# Nanobody substitutions against a Xanthomonadales carboxypeptidase regulatory-like domain

The binder, a nanobody, covers a patch of strands and loops on a carboxypeptidase regulatory-like domain-containing protein from a Xanthomonadales bacterium. The patch is largely nonpolar, with several acidic side chains around it. Every structure and binding outcome described here is computed rather than measured.

Target sequence: MSDPVTGAIRGSVTDTQGEDLPGVTVTLKGLSNSQPTKVVVSDAEGQFRFLGLPPGQYEVIAQMAGFSPFDDRDVYVRIDQTTQVRVVLSPNHME

Starting nanobody: QVQLVESGGGLVQAGGSLRLSCAASGYTFSILWTGWYRQAPGKERELVAGILNDDGSTYYADSVKGRFTISRDNAKNTVYLQMNSLKPEDTAVYYCAATTILRPGYYYWGQGTQVTVSS

Backbone model:
């Protein structure tokens, strides 16, 4: 059994002052393939990753209560590459 | 699936301390993150402190750093917020909230506990 050749997404989540945000729910959706939705949570350094992804276009959504959600539909995964996603969450009161 | 109950709020003079408790029940094994939020009259609910279930890493809002400490007792499924050097601007309803792996993006909230800091 072998996996197809894949790529990855790695990213970071901070607030608007650059402070790392642990515990942010990060959802990955495939837009150009049948990849099932995946969910991870940012770690102590605000980092998250999705490994073993078929190449294609993806949507990355980051959510935390008290902040406006982040949504990027232009995340592209290529074979043997790690795509970087930088997430900055703004407090809801910023409208 | 997860229920949260806050306690420990009350009236305290400026400079004083309070310890809030957030007791979790139900599918507590699924909890990924627990946070303390506060909401003062006329203001938005804001994240005060948070803790990751897996390794206990913490986050603090700038306004409370050095004065508040979040911690967790896994045996009791309880998250605490130790609030020291309280100021009148800390007056708010304090809520605990949790996320789980079972319902991504959904927050379970407690009913809140009032903290009033008088000068």
């Amino acid at each position: 059994m072998s996996d197809p050749v894949t790529g990855a997404i790695r990213g970071s989540v901070t607030d608007t002052q650059g402070e790392d945000l642990p515990g942010v729910t990060v959802t990955l959706k495939g837009l150009s393939n049948s990849q099932p939705t995946k969910v991870v949570v940012s770690d102590a350094e605000g980092q998250f990753r999705f490994l073993g992804l078929p190449p294609g276009q993806y949507e990355v959504i980051a959510q935390m209560a008290g902040f406006s959600p982040f949504d990027d539909r232009d995340v592209y995964v290529r074979i043997d590459q790690t795509t970087q996603v930088r997430v900055v969450l703004s407090p809801n009161h910023m409208e | 699936q997860v229920q949260l109950v806050e306690s420990g709020g009350g009236l305290v003079q400026a400079g004083g301390s309070l310890r809030l408790s957030c007791a979790a029940s139900g599918y507590t094994f699924s909890i990924l993150w627990t946070g303390w939020y506060r909401q003062a009259p006329g203001k938005e609910r804001e994240l005060v402190a948070g803790i990751l279930n897996d390794d206990g890493s913490t986050y603090y809002a700038d306004s409370v750093k050095g004065r508040f400490t979040i911690s967790r007792d896994n045996a009791k499924n309880t998250v605490y917020l130790q609030m020291n050097s309280l100021k009148p601007e800390d007056t708010a309803v304090y809520y605990c909230a949790a996320t789980t792996i079972l319902r991504p993006g959904y927050y379970y909230w407690g009913q809140g506990t009032q903290v009033t800091v008088s000068s």

Numbering runs sequentially along each chain, without an antibody scheme. Target residues are labelled as such, and all others belong to the binder. Each step modifies the baseline, the best design so far.

Initially, CDR1 lies against target G23 and M64, and CDR2 reaches target residues from D15 to P22, plus D43 and A44. CDR3 meets target V39, M64 and A65. In the framework, Y37 and W109 also contact target A65, L47 meets target F67, and K65 forms a salt bridge with target E19.

## Step 1: W33->F and Y107->I

With W33->F and Y107->I, predicted binding is far weaker. W33 in CDR1 normally covers target G23 and M64, while Y107 in CDR3 rests against target M64 and A65 and hydrogen-bonds to the latter's backbone. Both replacements are smaller, and isoleucine lacks a hydroxyl. The variant has no reliable pose, so its contacts are unknown.

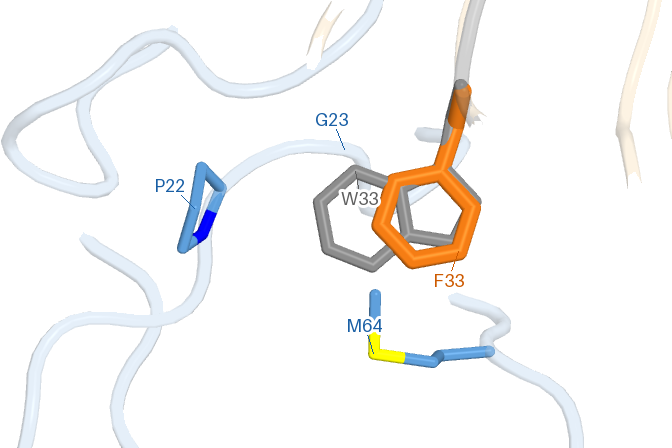
W33->F overlaid on the baseline pose near target P22, G23 and M64, with the old side chain gray, the new one orange and target residues blue. These views use one predicted model apiece and draw its polar contacts as dashes; the text goes by what most predictions agree on, which may be fewer bonds.

## Step 2: Y59->K and G105->S

Y59->K with G105->S ranks far lower and yields no dependable complex. Y59 in CDR2 hydrogen-bonds to target D15 and lies across target E19, L21 and P22. Lysine complements the acidic charges but lacks a flat ring. Serine adds bulk in CDR3, where G105 grazes target T25 and Q63.

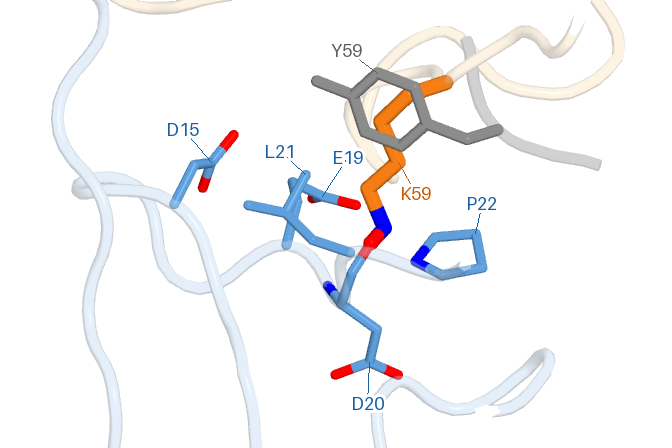
Y59->K beside target D15, E19, L21 and P22.

## Step 3: L32->I, I101->L and Y107->D

Together, L32->I, I101->L and Y107->D are predicted to bind far worse, with no convincing pose. L32 only brushes target V41, and I101 has no consistent partner. Aspartate at 107 is the likeliest cause, since it would put a charge against nonpolar target M64 and A65.

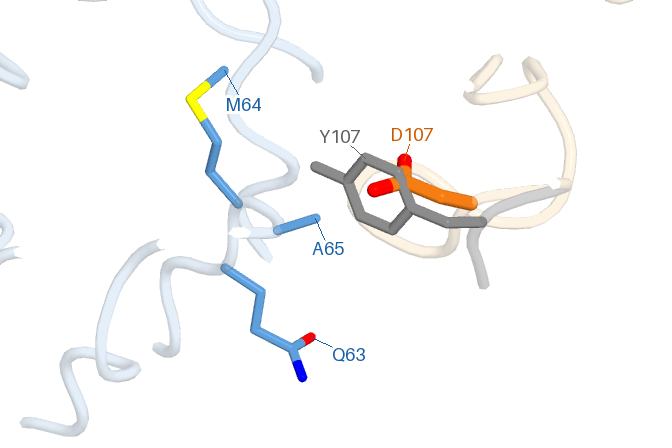
Y107->D overlaid on the baseline pose near target Q63, M64 and A65.

## Step 4: D54->E, P104->L and Y107->D

D54->E, P104->L and Y107->D are expected to reduce affinity sharply, and the binder's placement is uncertain. D54 makes no lasting contact, while P104 touches target V39. Leucine preserves that nonpolar character, so losing the tyrosine is again the main suspect.

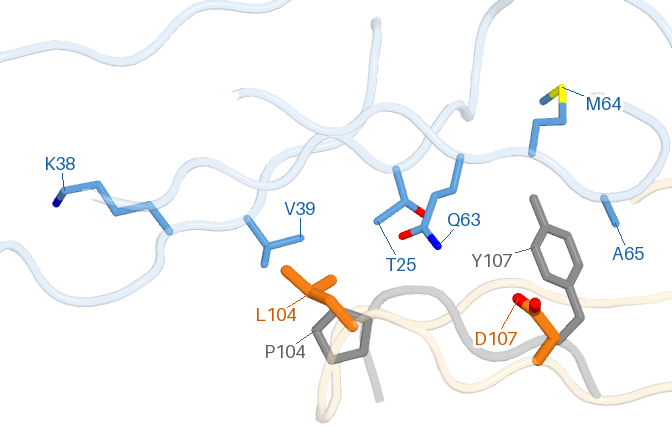
Y107->D and P104->L overlaid on the baseline pose near target V39, M64 and A65.

## Step 5: L52->W, T99->V and Y107->L

The variant with L52->W, T99->V and Y107->L ranks far lower and cannot be placed reliably. L52 fits against target P22 and D43, where tryptophan may be too large. T99 has no regular contact. Leucine at 107 suits a nonpolar surface but cannot supply a side-chain hydrogen bond.

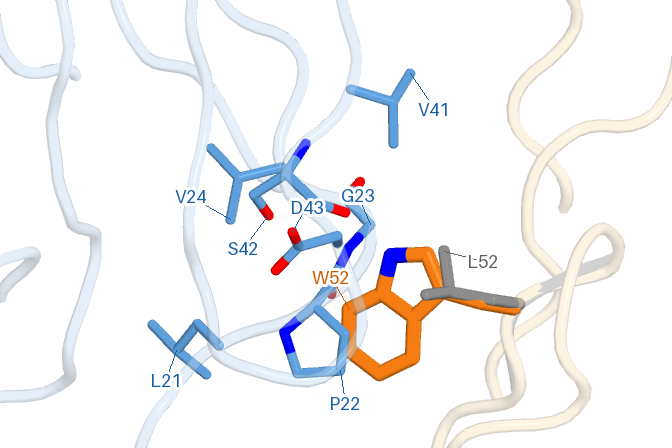
L52->W overlaid on the baseline pose near target P22, G23 and D43.

## Step 6: L32->I and R103->N

L32->I with R103->N is predicted to bind better and becomes the baseline. Where leucine only skimmed target V41, the beta-branched isoleucine settles against it. Position 103 has no persistent contact before or after. Elsewhere, L52 gains contact with target A44, and D62 no longer sits near the like charge of target E19.

Closer packing and less repulsion could explain the gain, though neither substitution is tested alone. The presence of I32 here also suggests it was not the problem in step 3.

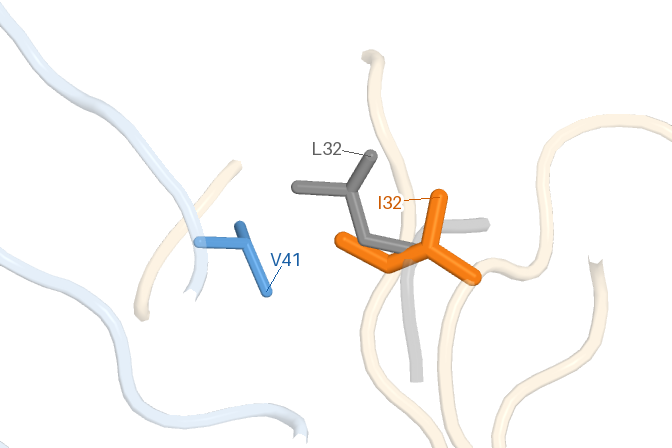
L32->I beside target V41.

## Step 7: T99->K, P104->L and Y107->D

Predicted binding falls steeply with T99->K, P104->L and Y107->D, and no trustworthy pose emerges. T99 has no steady partner to lose. The other substitutions repeat those of step 4 opposite target V39, M64 and A65, and the new baseline does not rescue them.

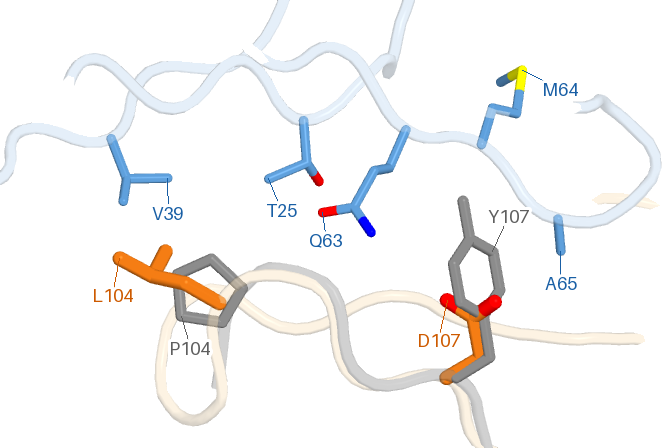
Y107->D and P104->L overlaid on the baseline pose near target T25, V39, M64 and A65.

## Step 8: L52->F, T100->S and Y107->M

L52->F, T100->S and Y107->M are predicted to destabilize the complex greatly, leaving its geometry unresolved. A rigid ring may crowd the space L52 occupies by target P22, D43 and A44. T100 makes no consistent contact. Methionine at 107 offers length but neither ring nor hydroxyl for target M64 and A65.

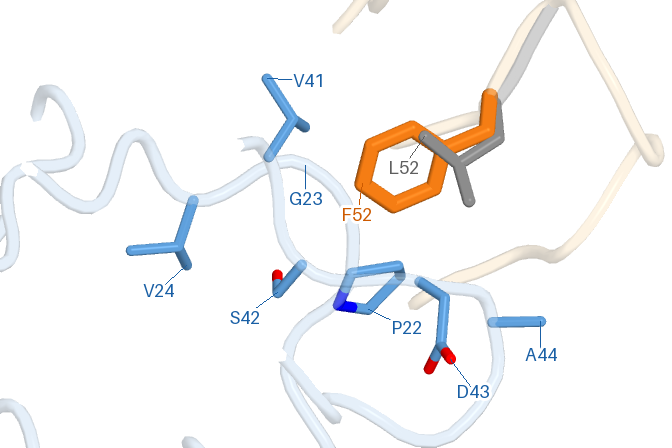
L52->F overlaid on the baseline pose near target P22, D43 and A44.

## Step 9: W33->Y, D55->M and Y107->L

Combining W33->Y, D55->M and Y107->L ranks far lower, without a credible pose. Tyrosine offers target G23 and M64 a smaller ring than tryptophan, and D55 only grazes target A44. Because Y107 changes too, as in step 1, the cost of replacing W33 is unclear.

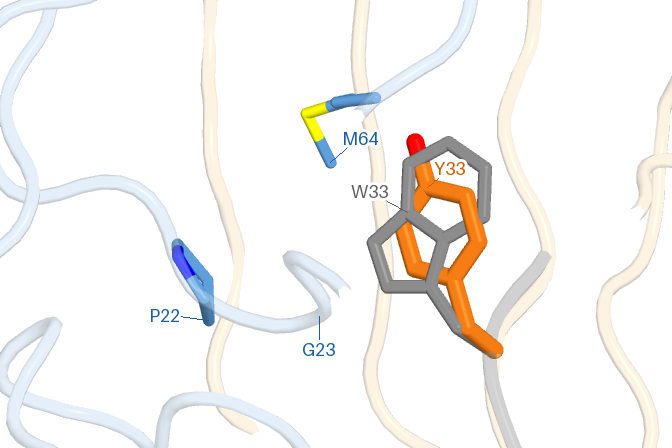
W33->Y overlaid on the baseline pose near target P22, G23 and M64.

## Step 10: Y59->L and G105->D

Y59->L with G105->D is predicted to bind far worse, and the binder finds no clear position. Leucine might still cover target L21 and P22 but cannot hydrogen-bond to target D15. Aspartate adds bulk and charge near target T25. As in step 2, the two effects cannot be separated.

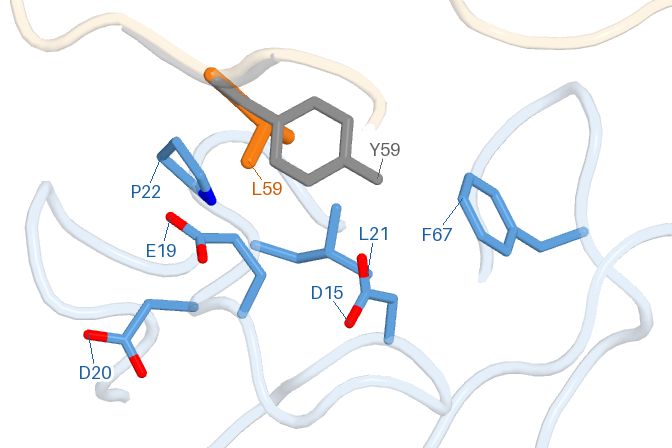
Y59->L overlaid on the baseline pose near target D15, E19, L21 and P22.

## Step 11: T34->M, P104->L and Y107->D

With T34->M, P104->L and Y107->D, expected affinity is much lower and the pose is undetermined. T34 does not regularly touch the target. The CDR3 pair facing target V39, M64 and A65 gives the same result with each companion, which points to that pair as the cause.

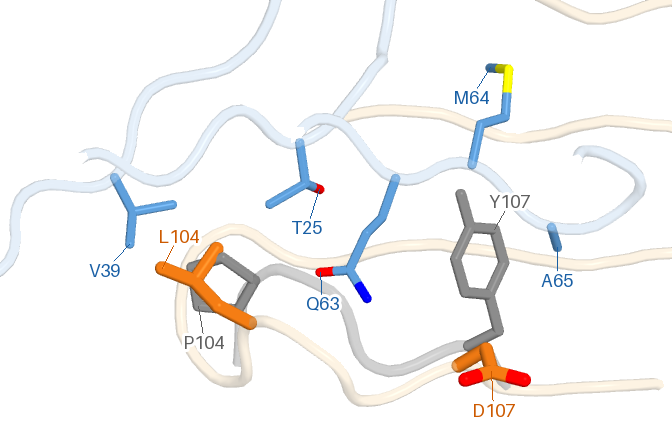
Y107->D and P104->L overlaid on the baseline pose near target V39, Q63, M64 and A65.

## Step 12: L52->M, S57->H and P104->V

L52->M, S57->H and P104->V are expected to enhance affinity and are carried forward. H57 keeps serine's contact with target A44 and adds a hydrogen bond to its backbone. M52 retains target P22 but loses leucine's contacts with target D43 and A44. V104 meets target V39, as proline did.

The new hydrogen bond is a plausible source of the gain, but no variant isolates it. Proline is evidently not essential at 104.

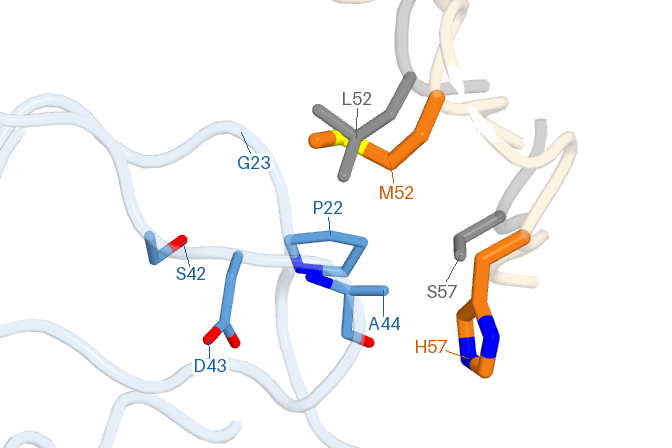
L52->M and S57->H beside target P22, D43 and A44.

## Step 13: H57->L, Y59->A and Y107->N

H57->L, Y59->A and Y107->N rank far below the new baseline and give no reliable structure. They remove the side chains that hydrogen-bond to target A44, D15 and A65, respectively. Leucine and alanine cannot replace those bonds, and asparagine is probably too short to substitute for tyrosine.

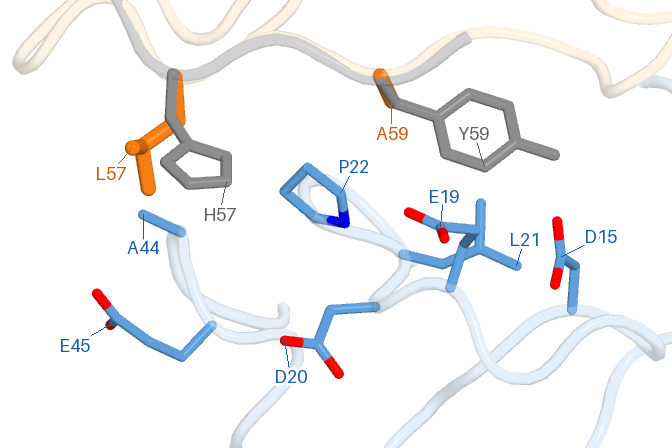
Y59->A and H57->L overlaid on the baseline pose near target D15, E19, L21 and A44.

## Step 14: D55->N, H57->K and Y59->D

Predicted binding is much weaker with D55->N, H57->K and Y59->D, and the pose is unresolved. D55 is marginal to the interface, while flexible lysine may not reproduce histidine's bond to target A44. Aspartate at 59 would face target D15 and E19 with a like charge, probably repelling them.

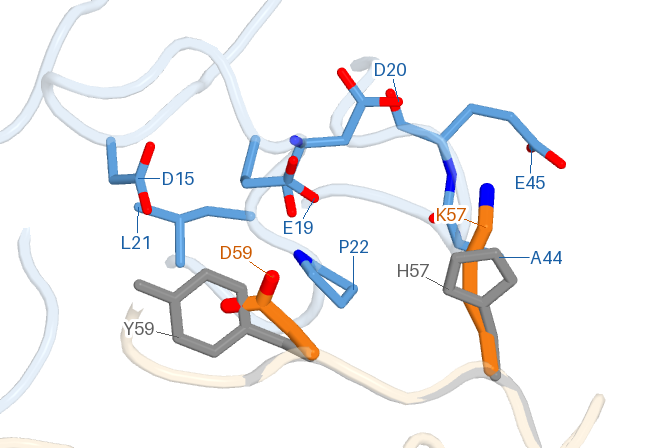
Y59->D and H57->K overlaid on the baseline pose near target D15, E19 and A44.

## Step 15: I32->W and G105->L

I32->W with G105->L is predicted to destabilize the complex severely, and no dependable pose results. Both add bulk, one against target V41 and the other near target T25. Crowding at either site is plausible, and glycine may also permit a backbone shape that CDR3 needs.

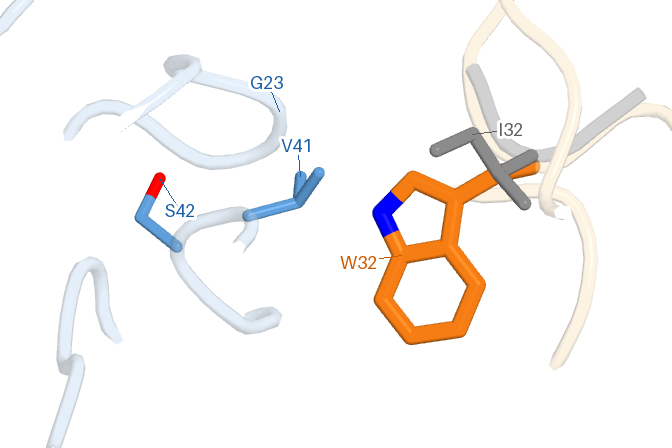
I32->W beside target G23, V41 and S42.

## Step 16: H57->T, V104->Y and G105->V

H57->T, V104->Y and G105->V rank far lower. Here a pose is available: Y104 extends beyond target V39 to target T25, V40 and V41, with a backbone hydrogen bond to target T25. V105 only brushes that threonine. T57 still touches target A44 but loses the hydrogen bond. That loss, or strain from replacing glycine, may outweigh the broader contact.

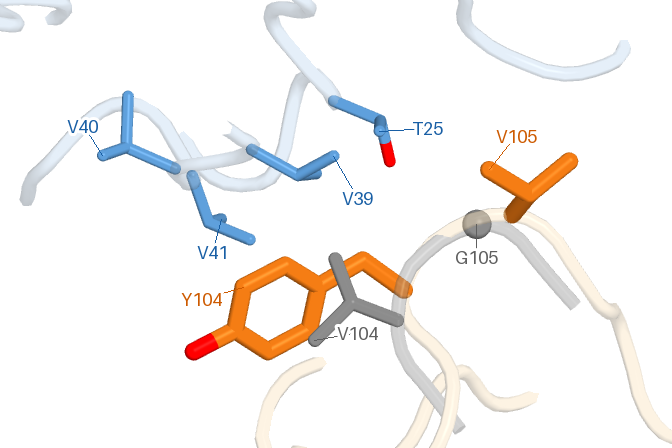
V104->Y and G105->V beside target T25, V39, V40 and V41.

## Step 17: M52->E and Y59->F

M52->E with Y59->F is predicted to bind far worse, with no convincing arrangement. Phenylalanine keeps the ring but lacks the hydroxyl for target D15. Glutamate would bring a charge against target P22, near acidic target D43. Either could account for the loss.

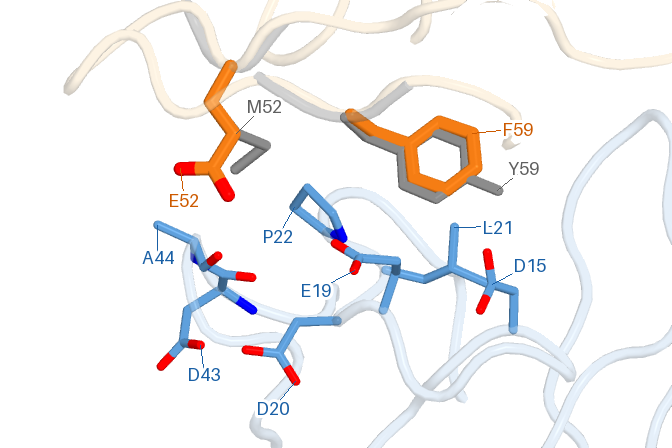
Y59->F and M52->E overlaid on the baseline pose near target D15, P22 and D43.

## The resulting design

The best design comes from step 12 and carries L32->I, L52->M, S57->H, R103->N and P104->V. It ranks far higher than the starting nanobody, and its interface is predicted with moderate confidence.

Final nanobody: QVQLVESGGGLVQAGGSLRLSCAASGYTFSIIWTGWYRQAPGKERELVAGIMNDDGHTYYADSVKGRFTISRDNAKNTVYLQMNSLKPEDTAVYYCAATTILNVGYYYWGQGTQVTVSS

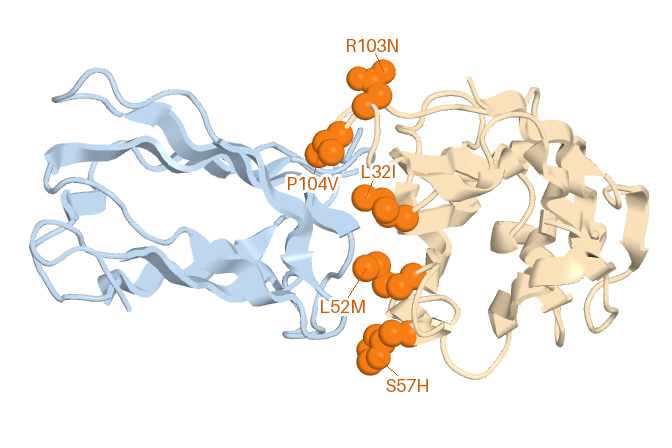
The final complex, with the target pale blue, the binder pale orange and side chains that differ from the start as orange spheres.

## What this target wants

The predictions favor tyrosines that both cover surface and hydrogen-bond: Y107 at target M64 and A65, and Y59 at target D15, E19 and L21. Every variant replacing either ranks far lower, although each carries other substitutions too.

Around them, the models prefer moderately sized nonpolar side chains: isoleucine at 32 for target V41, methionine or leucine at 52 for target P22, and valine or proline at 104 for target V39. Histidine at 57 supplies a bond to the target A44 backbone. Keeping W33 and G105 is prudent, though neither is tested alone.

The framework contacts are never varied. Y37 and W109 meet target A65, L47 meets target F67, K65 pairs with target E19, and E44 lies against target N92, H93 and M94.

The predictions argue against acidic residues at 52, 59 or 107, large rings at 32, 52 or 104, and added bulk at 105, with the caveat that all were tried only in combination.